This thread is about designing a nanobody against phenazine biosynthesis protein PhzF from Actinomycetes.

Target: MRRSLRFSQVDVFAPHAWMGNPVAVVHDADELDDVTLAALARWTNLSETTFLLRPTTEEADYRLRIFTPAGELPFAGHPTLGSAHAWLAAGGTVKGDSIVQECGIGLVPVKPACYSPQ

Starting nanobody: QVQLVESGGGLVQAGGSLRLSCVVSGSTLDGNVIGWYRQAPGKQRELVAAILDGDITLYVDSVKGRFTISKDNAKKTVYLQMNSLKPEDTADYFCNLVSFYRPDLNVWGQGTQVTVSS

Computed backbone of the complex, before any changes:
Amino acid sequence: MRRSLRFSQVDVFAPHAWMGNPVAVVHDADELDDVTLAALARWTNLSETTFLLRPTTEEADYRLRIFTPAGELPFAGHPTLGSAHAWLAAGGTVKGDSIVQECGIGLVPVKPACYSPQ
Amino acid sequence: QVQLVESGGGLVQAGGSLRLSCVVSGSTLDGNVIGWYRQAPGKQRELVAAILDGDITLYVDSVKGRFTISKDNAKKTVYLQMNSLKPEDTADYFCNLVSFYRPDLNVWGQGTQVTVSS
């Protein structure tokens, strides 16, 4: 059975306008190869597009890859917050006191206050 | 030269259905991300759905379960079947193609208007 991947667009902004910084989040992206990830990031044409993947270590809740239209970044704060929000909204269950994201710079804890709904 | 021509838009009552078509010339369908954006008056353009090589599809949450993206390689056509239409689906719908292997290749159609009356 072929898969329809869940796609979220998250505006992670507090005081002013969300304009200019929505992040696209592709859920369950483990089967996509690098060429596809890069092409999707170009297709969305947002500042960042992220891909939620299974973690490679038990210490992480999920693994995140972050792309701009120009290429992959090992880490970025805004996409991290948007992805944590999307992951929780999709039913993610935090293992410890806070979300632990696995990404290009290693394990990054995401504080609960940073990804609270609205 | 790659070109996209959309058709199938129109006026429809809420709860109704429309099928949009995007005919691609100058390229195969495979090797590309092909999908749909929409833009309502006074709003930013938003992602709707995409189809990739194989049977991989992506949908934004607001249309999942109501819209189905598909393709016919022989006709070089991508379809968006829109069911259970709502007034908030009213927008110009644009087809967009981004190549996996030619990063500069990013092509837009001219759009087709969908109006959903209550």

Everything said here about structure or binding was computed, and nothing was measured at the bench. Residues are numbered sequentially along each chain as shown.

### Variant 1: Ile56 to Thr, Tyr59 to Lys

Introducing Ile56 to Thr and Tyr59 to Lys into the binder left its predicted affinity for the target about unchanged, so the starting design stayed as the template. Both residues are in CDR2. Ile56 had packed against the target's Leu5 and Leu32; Thr56 kept only Leu5. Lys59 formed backbone hydrogen bonds with the target's Leu5 and Phe7, where Tyr59 had made only slight contact. That gain may have offset the smaller hydrophobic contact at 56.

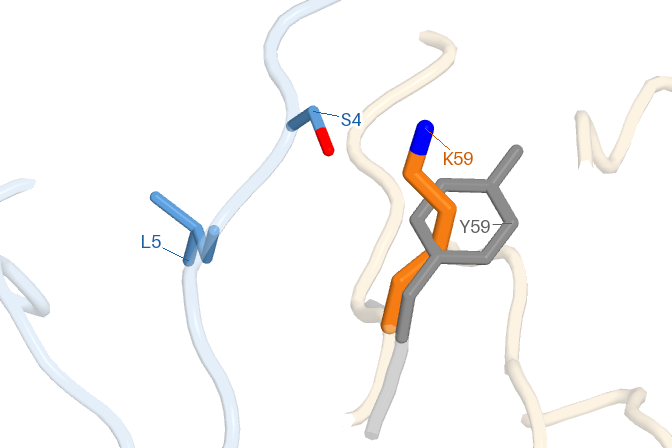
Close-up of Tyr59 to Lys near the target's Ser4 and Leu5, with the old side chain in gray, the new one in orange and the target in blue. Throughout, dashed lines are the polar contacts of just the one model drawn; only those that persist from model to model count as bonds in the text.

### Variant 2: Leu52 to Tyr, Asp55 to Asn

When Leu52 to Tyr and Asp55 to Asn were introduced into the template, predicted binding to the target was far weaker, and neither was kept. In the template, Leu52 packed on the target's Leu40 and Asp55 lay against its Arg2. The model could not place this variant reliably, so its new contacts can't be read. A larger, more polar ring at 52 and a lost negative charge near Arg2 are both plausible causes, but the pair was not separated.

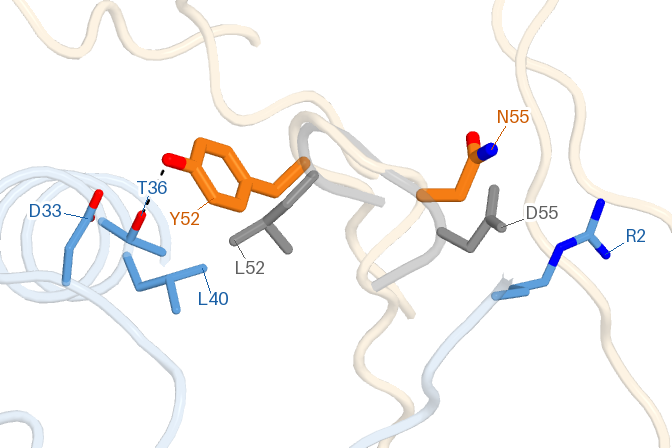
Close-up of Leu52 to Tyr and Asp55 to Asn near the target's Arg2, Asp33, Thr36 and Leu40.

### Variant 3: Gly35 to Ala, Gly54 to Arg

The Gly35 to Ala, Gly54 to Arg mutant should bind the target about as well as the template, by prediction; the template did not change. Ala35, in CDR1, touched the target's Trp43 as lightly as Gly35 had. Arg54, in CDR2, gained a salt bridge with the target's Asp33. Elsewhere, the binder's Val33 lost its packing on Ala39 and Leu40, which may be why the new charge pair brought no net gain.

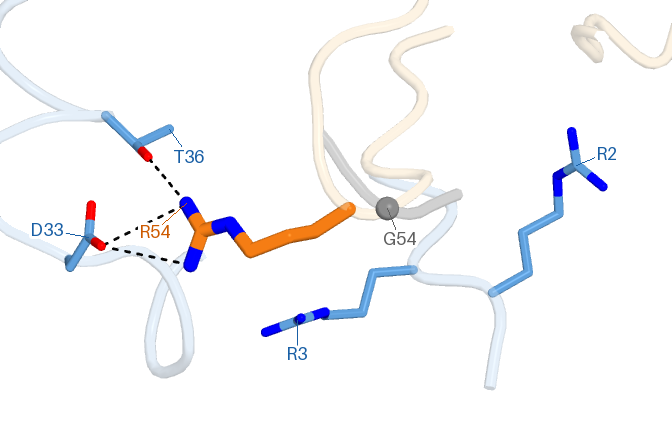
Close-up of Gly54 to Arg near the target's Arg2, Arg3, Asp33 and Thr36.

### Variant 4: Thr57 to Ile, Leu58 to Tyr

Model output for Thr57 to Ile with Leu58 to Tyr: severely impaired binding to the target. The template was retained. Thr57 had hydrogen-bonded to the target's Ser4 and paired backbone to backbone with Leu5, while Leu58 was buried against Phe7, Val26 and Leu40. The variant gave no trustworthy pose. Ile57 cannot replace the side-chain hydrogen bond, and Tyr58 is bulkier than the leucine it replaced; either could have hurt.

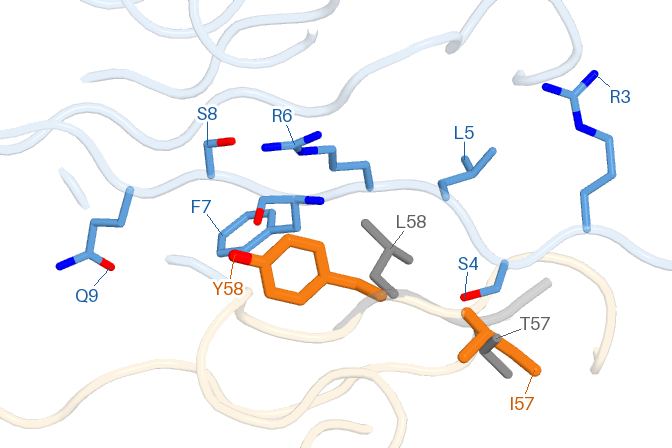
Close-up of Leu58 to Tyr and Thr57 to Ile, laid onto the earlier design's pose, near the target's Arg3, Ser4, Leu5, Arg6, Phe7, Ser8 and Gln9.

### Variant 5: Gly35 to Tyr, Thr57 to Ser, Val98 to Ser

Introducing Gly35 to Tyr, Thr57 to Ser and Val98 to Ser into the binder sharply decreased its predicted affinity for the target, so the template stood. Ser57 is a mild change that keeps the hydroxyl. The other two are more drastic: Tyr35 puts a large ring where glycine had sat near the target's Trp43, and Ser98 gives up the hydrophobic side chain that packed on Arg42 and Trp43. With no dependable pose, the blame can't be divided.

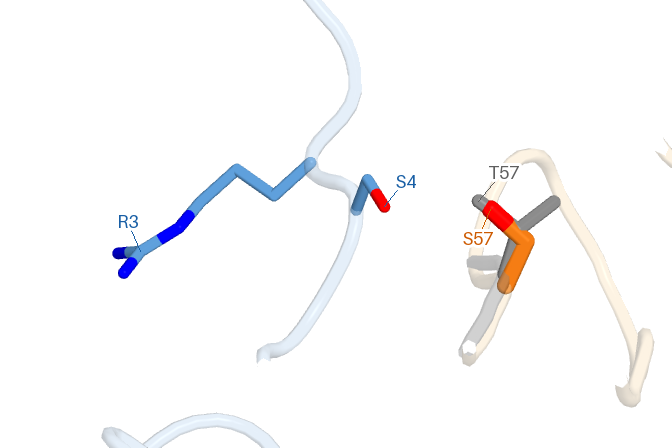
Close-up of Thr57 to Ser, laid onto the earlier design's pose, near the target's Arg3 and Ser4.

### Variant 6: Leu52 to Tyr, Pro103 to Leu

When Leu52 to Tyr and Pro103 to Leu were introduced into the template, predicted binding to the target was again far weaker, and the template was unchanged. Pro103, in CDR3, had packed on the target's Arg42. The interface was not confidently modelled. Tyr52 has now appeared in two severe losses with different partners, which makes it a suspect, perhaps because it is too large beside the target's Leu40.

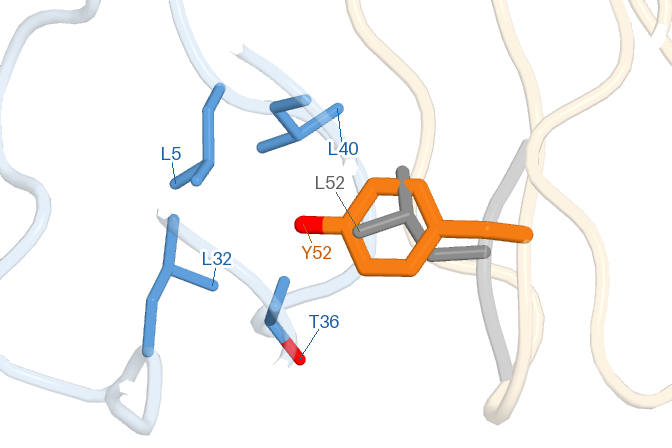
Close-up of Leu52 to Tyr near the target's Leu5, Leu32, Thr36 and Leu40.

### Variant 7: Ile34 to Met, Asn96 to Arg, Val98 to Trp

The Ile34 to Met, Asn96 to Arg, Val98 to Trp mutant should bind the target far less avidly than the template, by prediction, and was dropped. All three positions face the region around the target's Trp43. Asn96 had hydrogen-bonded to that tryptophan, and Val98 had packed on it and on Arg42. The new complex could not be placed with confidence. Larger side chains at all three positions may have crowded this patch, though no single one can be blamed.

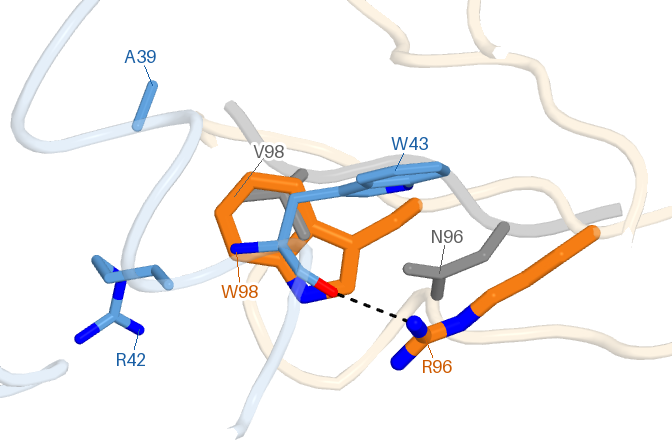
Close-up of Val98 to Trp and Asn96 to Arg near the target's Ala39, Arg42 and Trp43.

### Variant 8: Gly35 to Ala, Tyr101 to Ile

Model output for Gly35 to Ala with Tyr101 to Ile: binding to the target about unaltered. The template carried on. Tyr101, in CDR3, had packed on the target's Val35, and Ile101 made no lasting contact with the target. Losing that contact seems to have cost little here, which suggests it was peripheral. Val33 again lost its packing on Ala39 and Leu40, as in the earlier variant with Ala35.

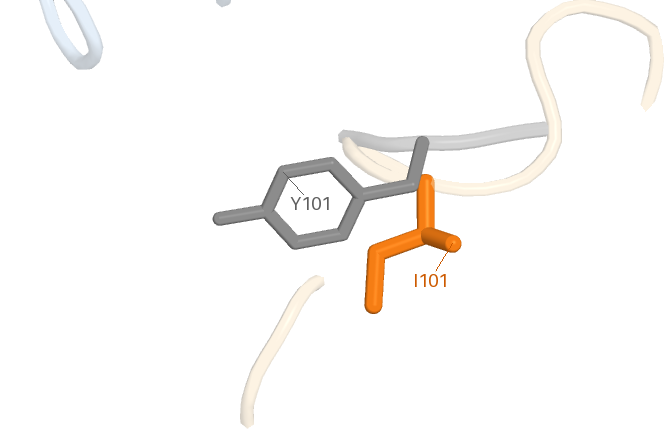
Close-up of Tyr101 to Ile, with the old binder laid onto the new pose and no target residue close enough to be drawn.

### Variant 9: Asp53 to Thr, Tyr59 to Arg

Introducing Asp53 to Thr and Tyr59 to Arg into the binder increased its predicted affinity for the target, and both substitutions entered the template. Thr53 grazed the target's Thr36, where Asp53 had made no steady contact. Arg59 paired backbone to backbone with Leu5 and Phe7 and packed on Arg6. It also sat close to Arg6's like charge, so electrostatics doesn't explain the gain; the added backbone pairing and packing may.

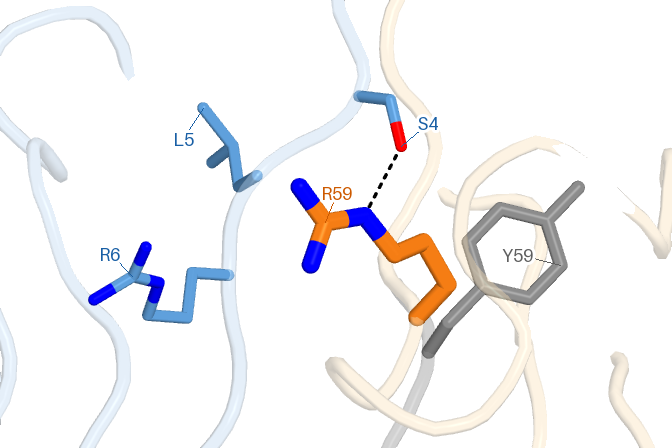
Close-up of Tyr59 to Arg near the target's Ser4, Leu5 and Arg6.

### Variant 10: Arg59 to Tyr, Val98 to Leu

When Arg59 to Tyr and Val98 to Leu were introduced into the new template, predicted binding to the target was far weaker, so Arg59 and Val98 stayed. The model lost a confident pose. Tyr59 had been present in the starting design without such trouble, which points towards Leu98, a slightly larger residue against the target's Arg42 and Trp43. That remains an inference, since Leu98 was not tried alone.

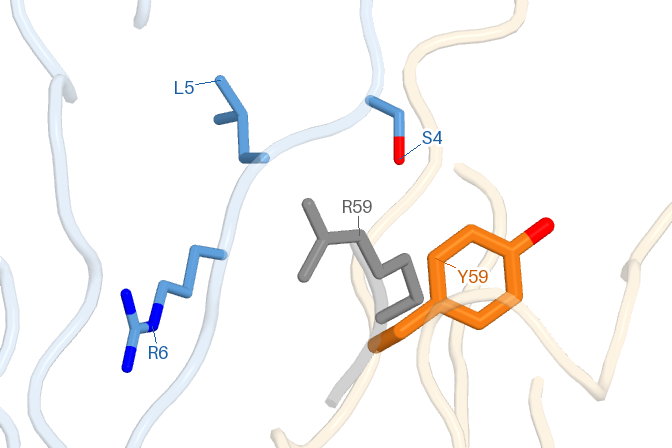
Close-up of Arg59 to Tyr near the target's Ser4, Leu5 and Arg6.

### Variant 11: Gly35 to Tyr, Asn96 to Phe

The Gly35 to Tyr, Asn96 to Phe mutant should bind the target far less avidly than the template, by prediction, and was not carried forward. Asn96 had both hydrogen-bonded to and packed on the target's Trp43; Phe96 can pack but has no polar side-chain group for the hydrogen bond. Tyr35 adds bulk nearby, as it did in an earlier severe loss. No reliable pose emerged to separate the two.

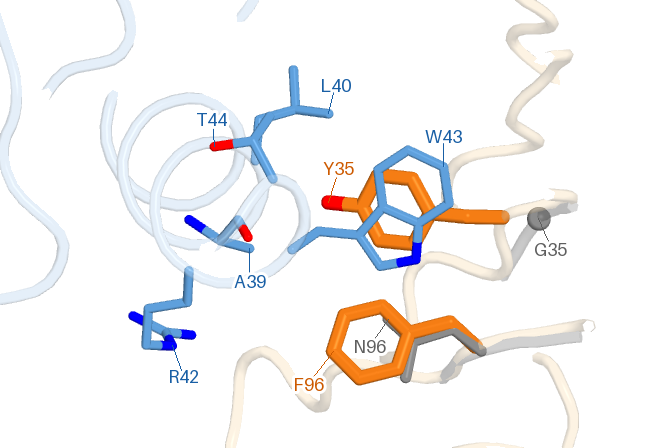
Close-up of Gly35 to Tyr and Asn96 to Phe, laid onto the earlier design's pose, near the target's Ala39, Leu40, Arg42, Trp43 and Thr44.

### Variant 12: Thr57 to Glu, Asn96 to Thr

Model output for Thr57 to Glu with Asn96 to Thr: improved binding to the target. Both joined the template. Glu57 kept the backbone pairing with the target's Arg3 and Leu5 and packed on Ser4. Thr96 kept the side-chain hydrogen bond to Trp43 but lost some other contact with it. Glu57 places a negative charge near an arginine-rich strand, a likely but unisolated source of the gain.

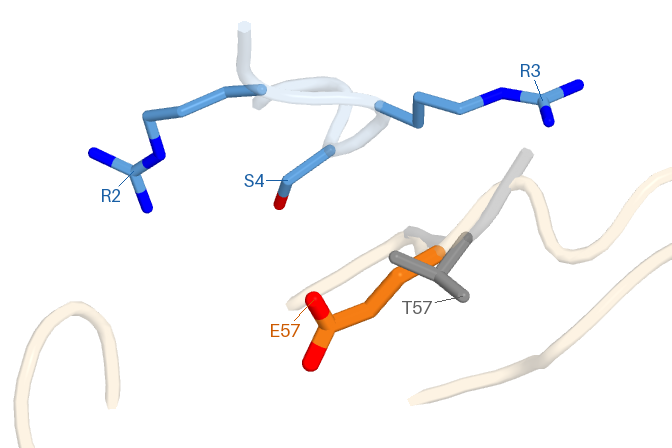
Close-up of Thr57 to Glu near the target's Arg2, Arg3 and Ser4.

### Variant 13: Gly54 to Arg, Arg59 to Tyr, Phe100 to Tyr

Introducing Gly54 to Arg, Arg59 to Tyr and Phe100 to Tyr into the binder left its predicted affinity for the target about unchanged, and the template stayed put. Arg54 only brushed the target's Glu31. Tyr59 kept the backbone pairing with Leu5 and Phe7. Tyr100, in CDR3, still packed on Val35 and Ala39 and added Thr36. The close likeness of Phe and Tyr fits the small net effect.

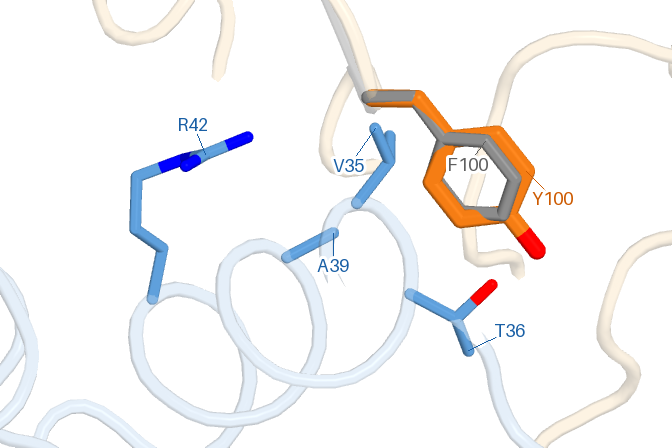
Close-up of Phe100 to Tyr near the target's Val35, Thr36, Ala39 and Arg42.

### Variant 14: Ile56 to Met, Phe100 to Thr

When Ile56 to Met and Phe100 to Thr were introduced into the template, predicted binding to the target weakened, so both were left out. Met56 actually touched more of the target, reaching Arg3 and Leu32 as well as Leu5. Thr100 still packed on Val35 and Ala39 but lost its backbone hydrogen bond to Arg42. The shorter side chain at 100 is the likelier weakness, though the pair was tested together.

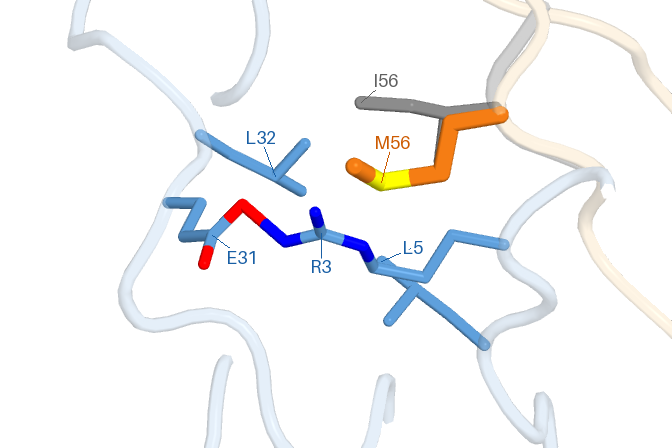
Close-up of Ile56 to Met near the target's Arg3, Leu5, Glu31 and Leu32.

### Variant 15: Ala50 to Leu, Ser99 to Ala, Tyr101 to Thr

The Ala50 to Leu, Ser99 to Ala, Tyr101 to Thr mutant should bind the target less avidly than the template, by prediction, and the template held. Leu50 packed on Leu40 as well as Trp43, and Ala99 kept its backbone hydrogen bond to Arg42. Thr101 lost contact with Val35, and the binder's Asp61 lost hydrogen bonds to Phe7 and Ser8. Extra bulk at 50 may have shifted the fit, but the contacts don't settle it.

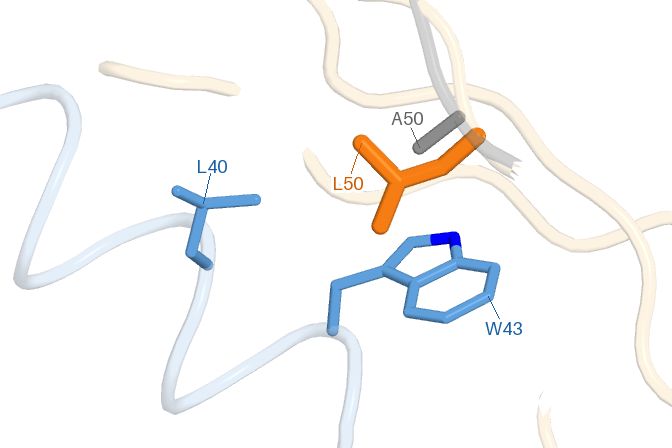
Close-up of Ala50 to Leu near the target's Leu40 and Trp43.

### Variant 16: Ile34 to Val, Val98 to Gln, Phe100 to Lys

Model output for Ile34 to Val, Val98 to Gln and Phe100 to Lys: improved binding to the target. All three entered the template. Gln98 still packed on Arg42 and Trp43 and added Ala39. Lys100 packed on Val35, Thr36 and Ala39 and hydrogen-bonded to Thr36, while losing the backbone bond to Arg42. A long, polar side chain at 100 may explain part of the gain; Val34 made only slight contact.

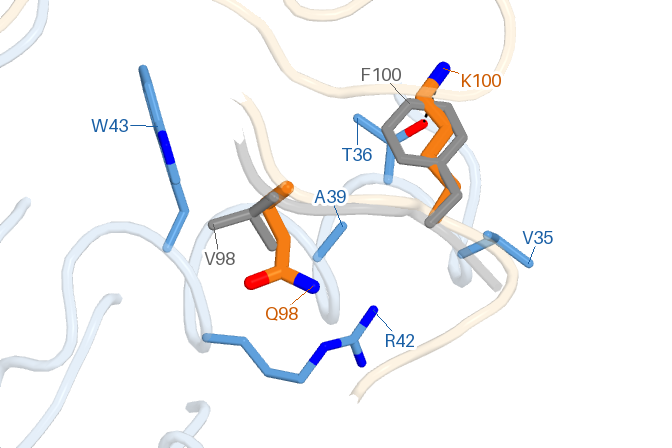
Close-up of Phe100 to Lys and Val98 to Gln near the target's Val35, Thr36, Ala39, Arg42 and Trp43.

### Variant 17: Glu57 to Arg, Leu97 to Ser

Introducing Glu57 to Arg and Leu97 to Ser into the binder decreased its predicted affinity for the target, so Glu57 and Leu97 remained. In the current template, Glu57 formed a salt bridge with the target's Arg2. Arg57 kept the backbone pairing but put a like charge beside Arg2, a probable reason for the loss. Leu97 had barely met Trp43, and Ser97 did not meet it steadily.

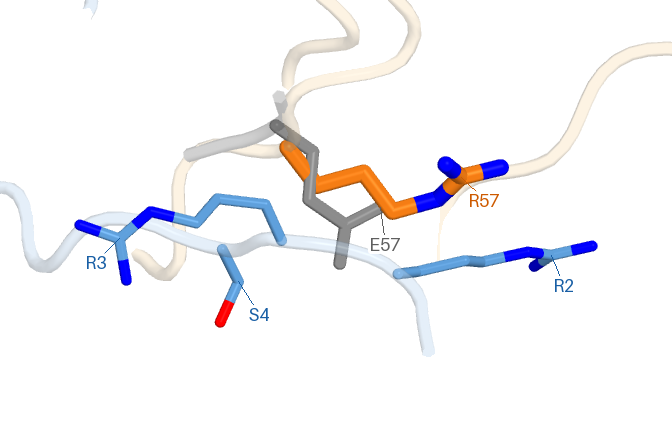
Close-up of Glu57 to Arg near the target's Arg2, Arg3 and Ser4.

### Variant 18: Leu58 to Ala, Thr96 to Leu

When Leu58 to Ala and Thr96 to Leu were introduced into the template, predicted binding to the target was far weaker, and both were rejected. Leu58 had packed on the target's Phe7 and Leu40, and Thr96 had hydrogen-bonded to Trp43. Ala58 is too small to fill the same space, and Leu96 cannot make that side-chain hydrogen bond. The pose was unreliable, so the shares are unknown.

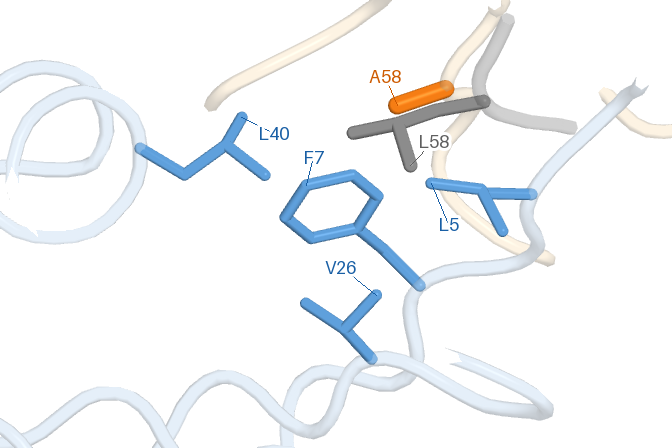
Close-up of Leu58 to Ala near the target's Leu5, Phe7, Val26 and Leu40.

### Variant 19: Val33 to Ile, Gly54 to Arg

The Val33 to Ile, Gly54 to Arg mutant should bind the target more avidly than the template, by prediction, and it replaced the template. Ile33, in CDR1, packed on Leu40 as well as the Ala39 and Trp43 that Val33 had touched. Arg54 only skimmed Arg2, and had made little difference in two earlier combinations. The larger hydrophobic side chain at 33 is therefore the likelier contributor, though it was not tested alone.

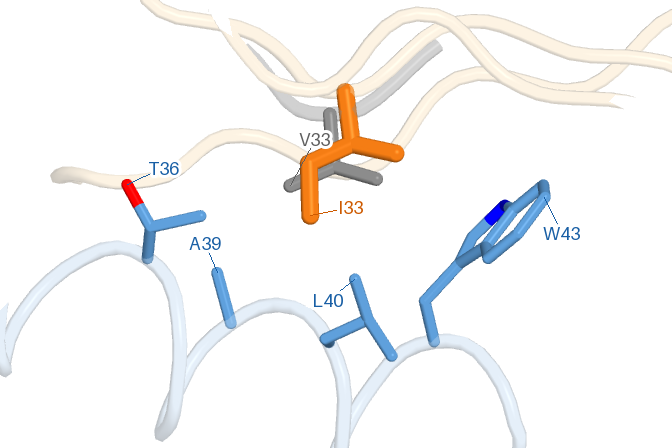
Close-up of Val33 to Ile near the target's Thr36, Ala39, Leu40 and Trp43.

### Where it ended up

This last variant was the best overall, with predicted binding far better than the starting design's.

Final nanobody: QVQLVESGGGLVQAGGSLRLSCVVSGSTLDGNIVGWYRQAPGKQRELVAAILTRDIELRVDSVKGRFTISKDNAKKTVYLQMNSLKPEDTADYFCTLQSKYRPDLNVWGQGTQVTVSS

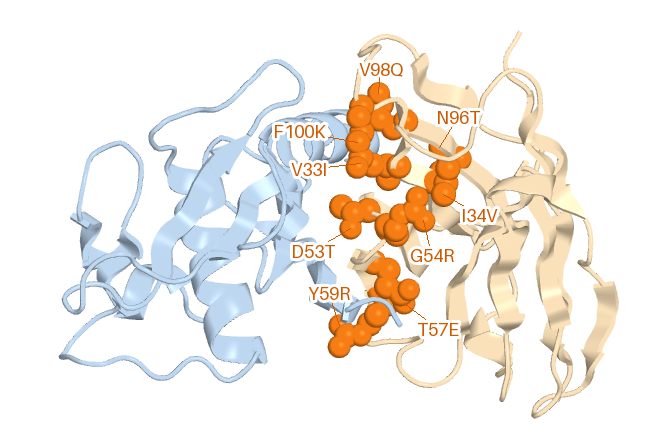
The whole final complex, with the target in pale blue, the binder in pale orange and the side chains that differ from the start as orange spheres.

### What this target wants from a binder

The predictions favor a hydrophobic core against the target's Leu40, Trp43 and Phe7. Binder positions 33, 47, 52 and 58 supply it, with Ile at 33 and Leu at the other three. Tyr at 52, and Tyr or Ala at 58, appeared only in severe losses, always with other substitutions. Position 35 tolerated Ala, but both variants with Tyr there failed badly.

Beside the target's Arg2 and Arg6, acidic side chains look best. Glu57 and Asp61 form salt bridges there in the final model, and Arg57 came with a loss. Position 59 is an exception: Arg was favored despite sitting near Arg6, and Lys or Tyr could be tolerated, so backbone pairing may matter more there than charge.

Around Trp43, position 96 suits a small polar residue, Asn or Thr; Arg, Phe and Leu all came with severe losses. Gln was favored at 98, where Ser, Trp and Leu accompanied failures, so size alone doesn't explain that site. At 100, Lys was favored, Tyr was neutral and Thr came with a loss. Positions 54 and 56 seem more forgiving. Most of these substitutions were tested in combination, so single changes would be the natural next check.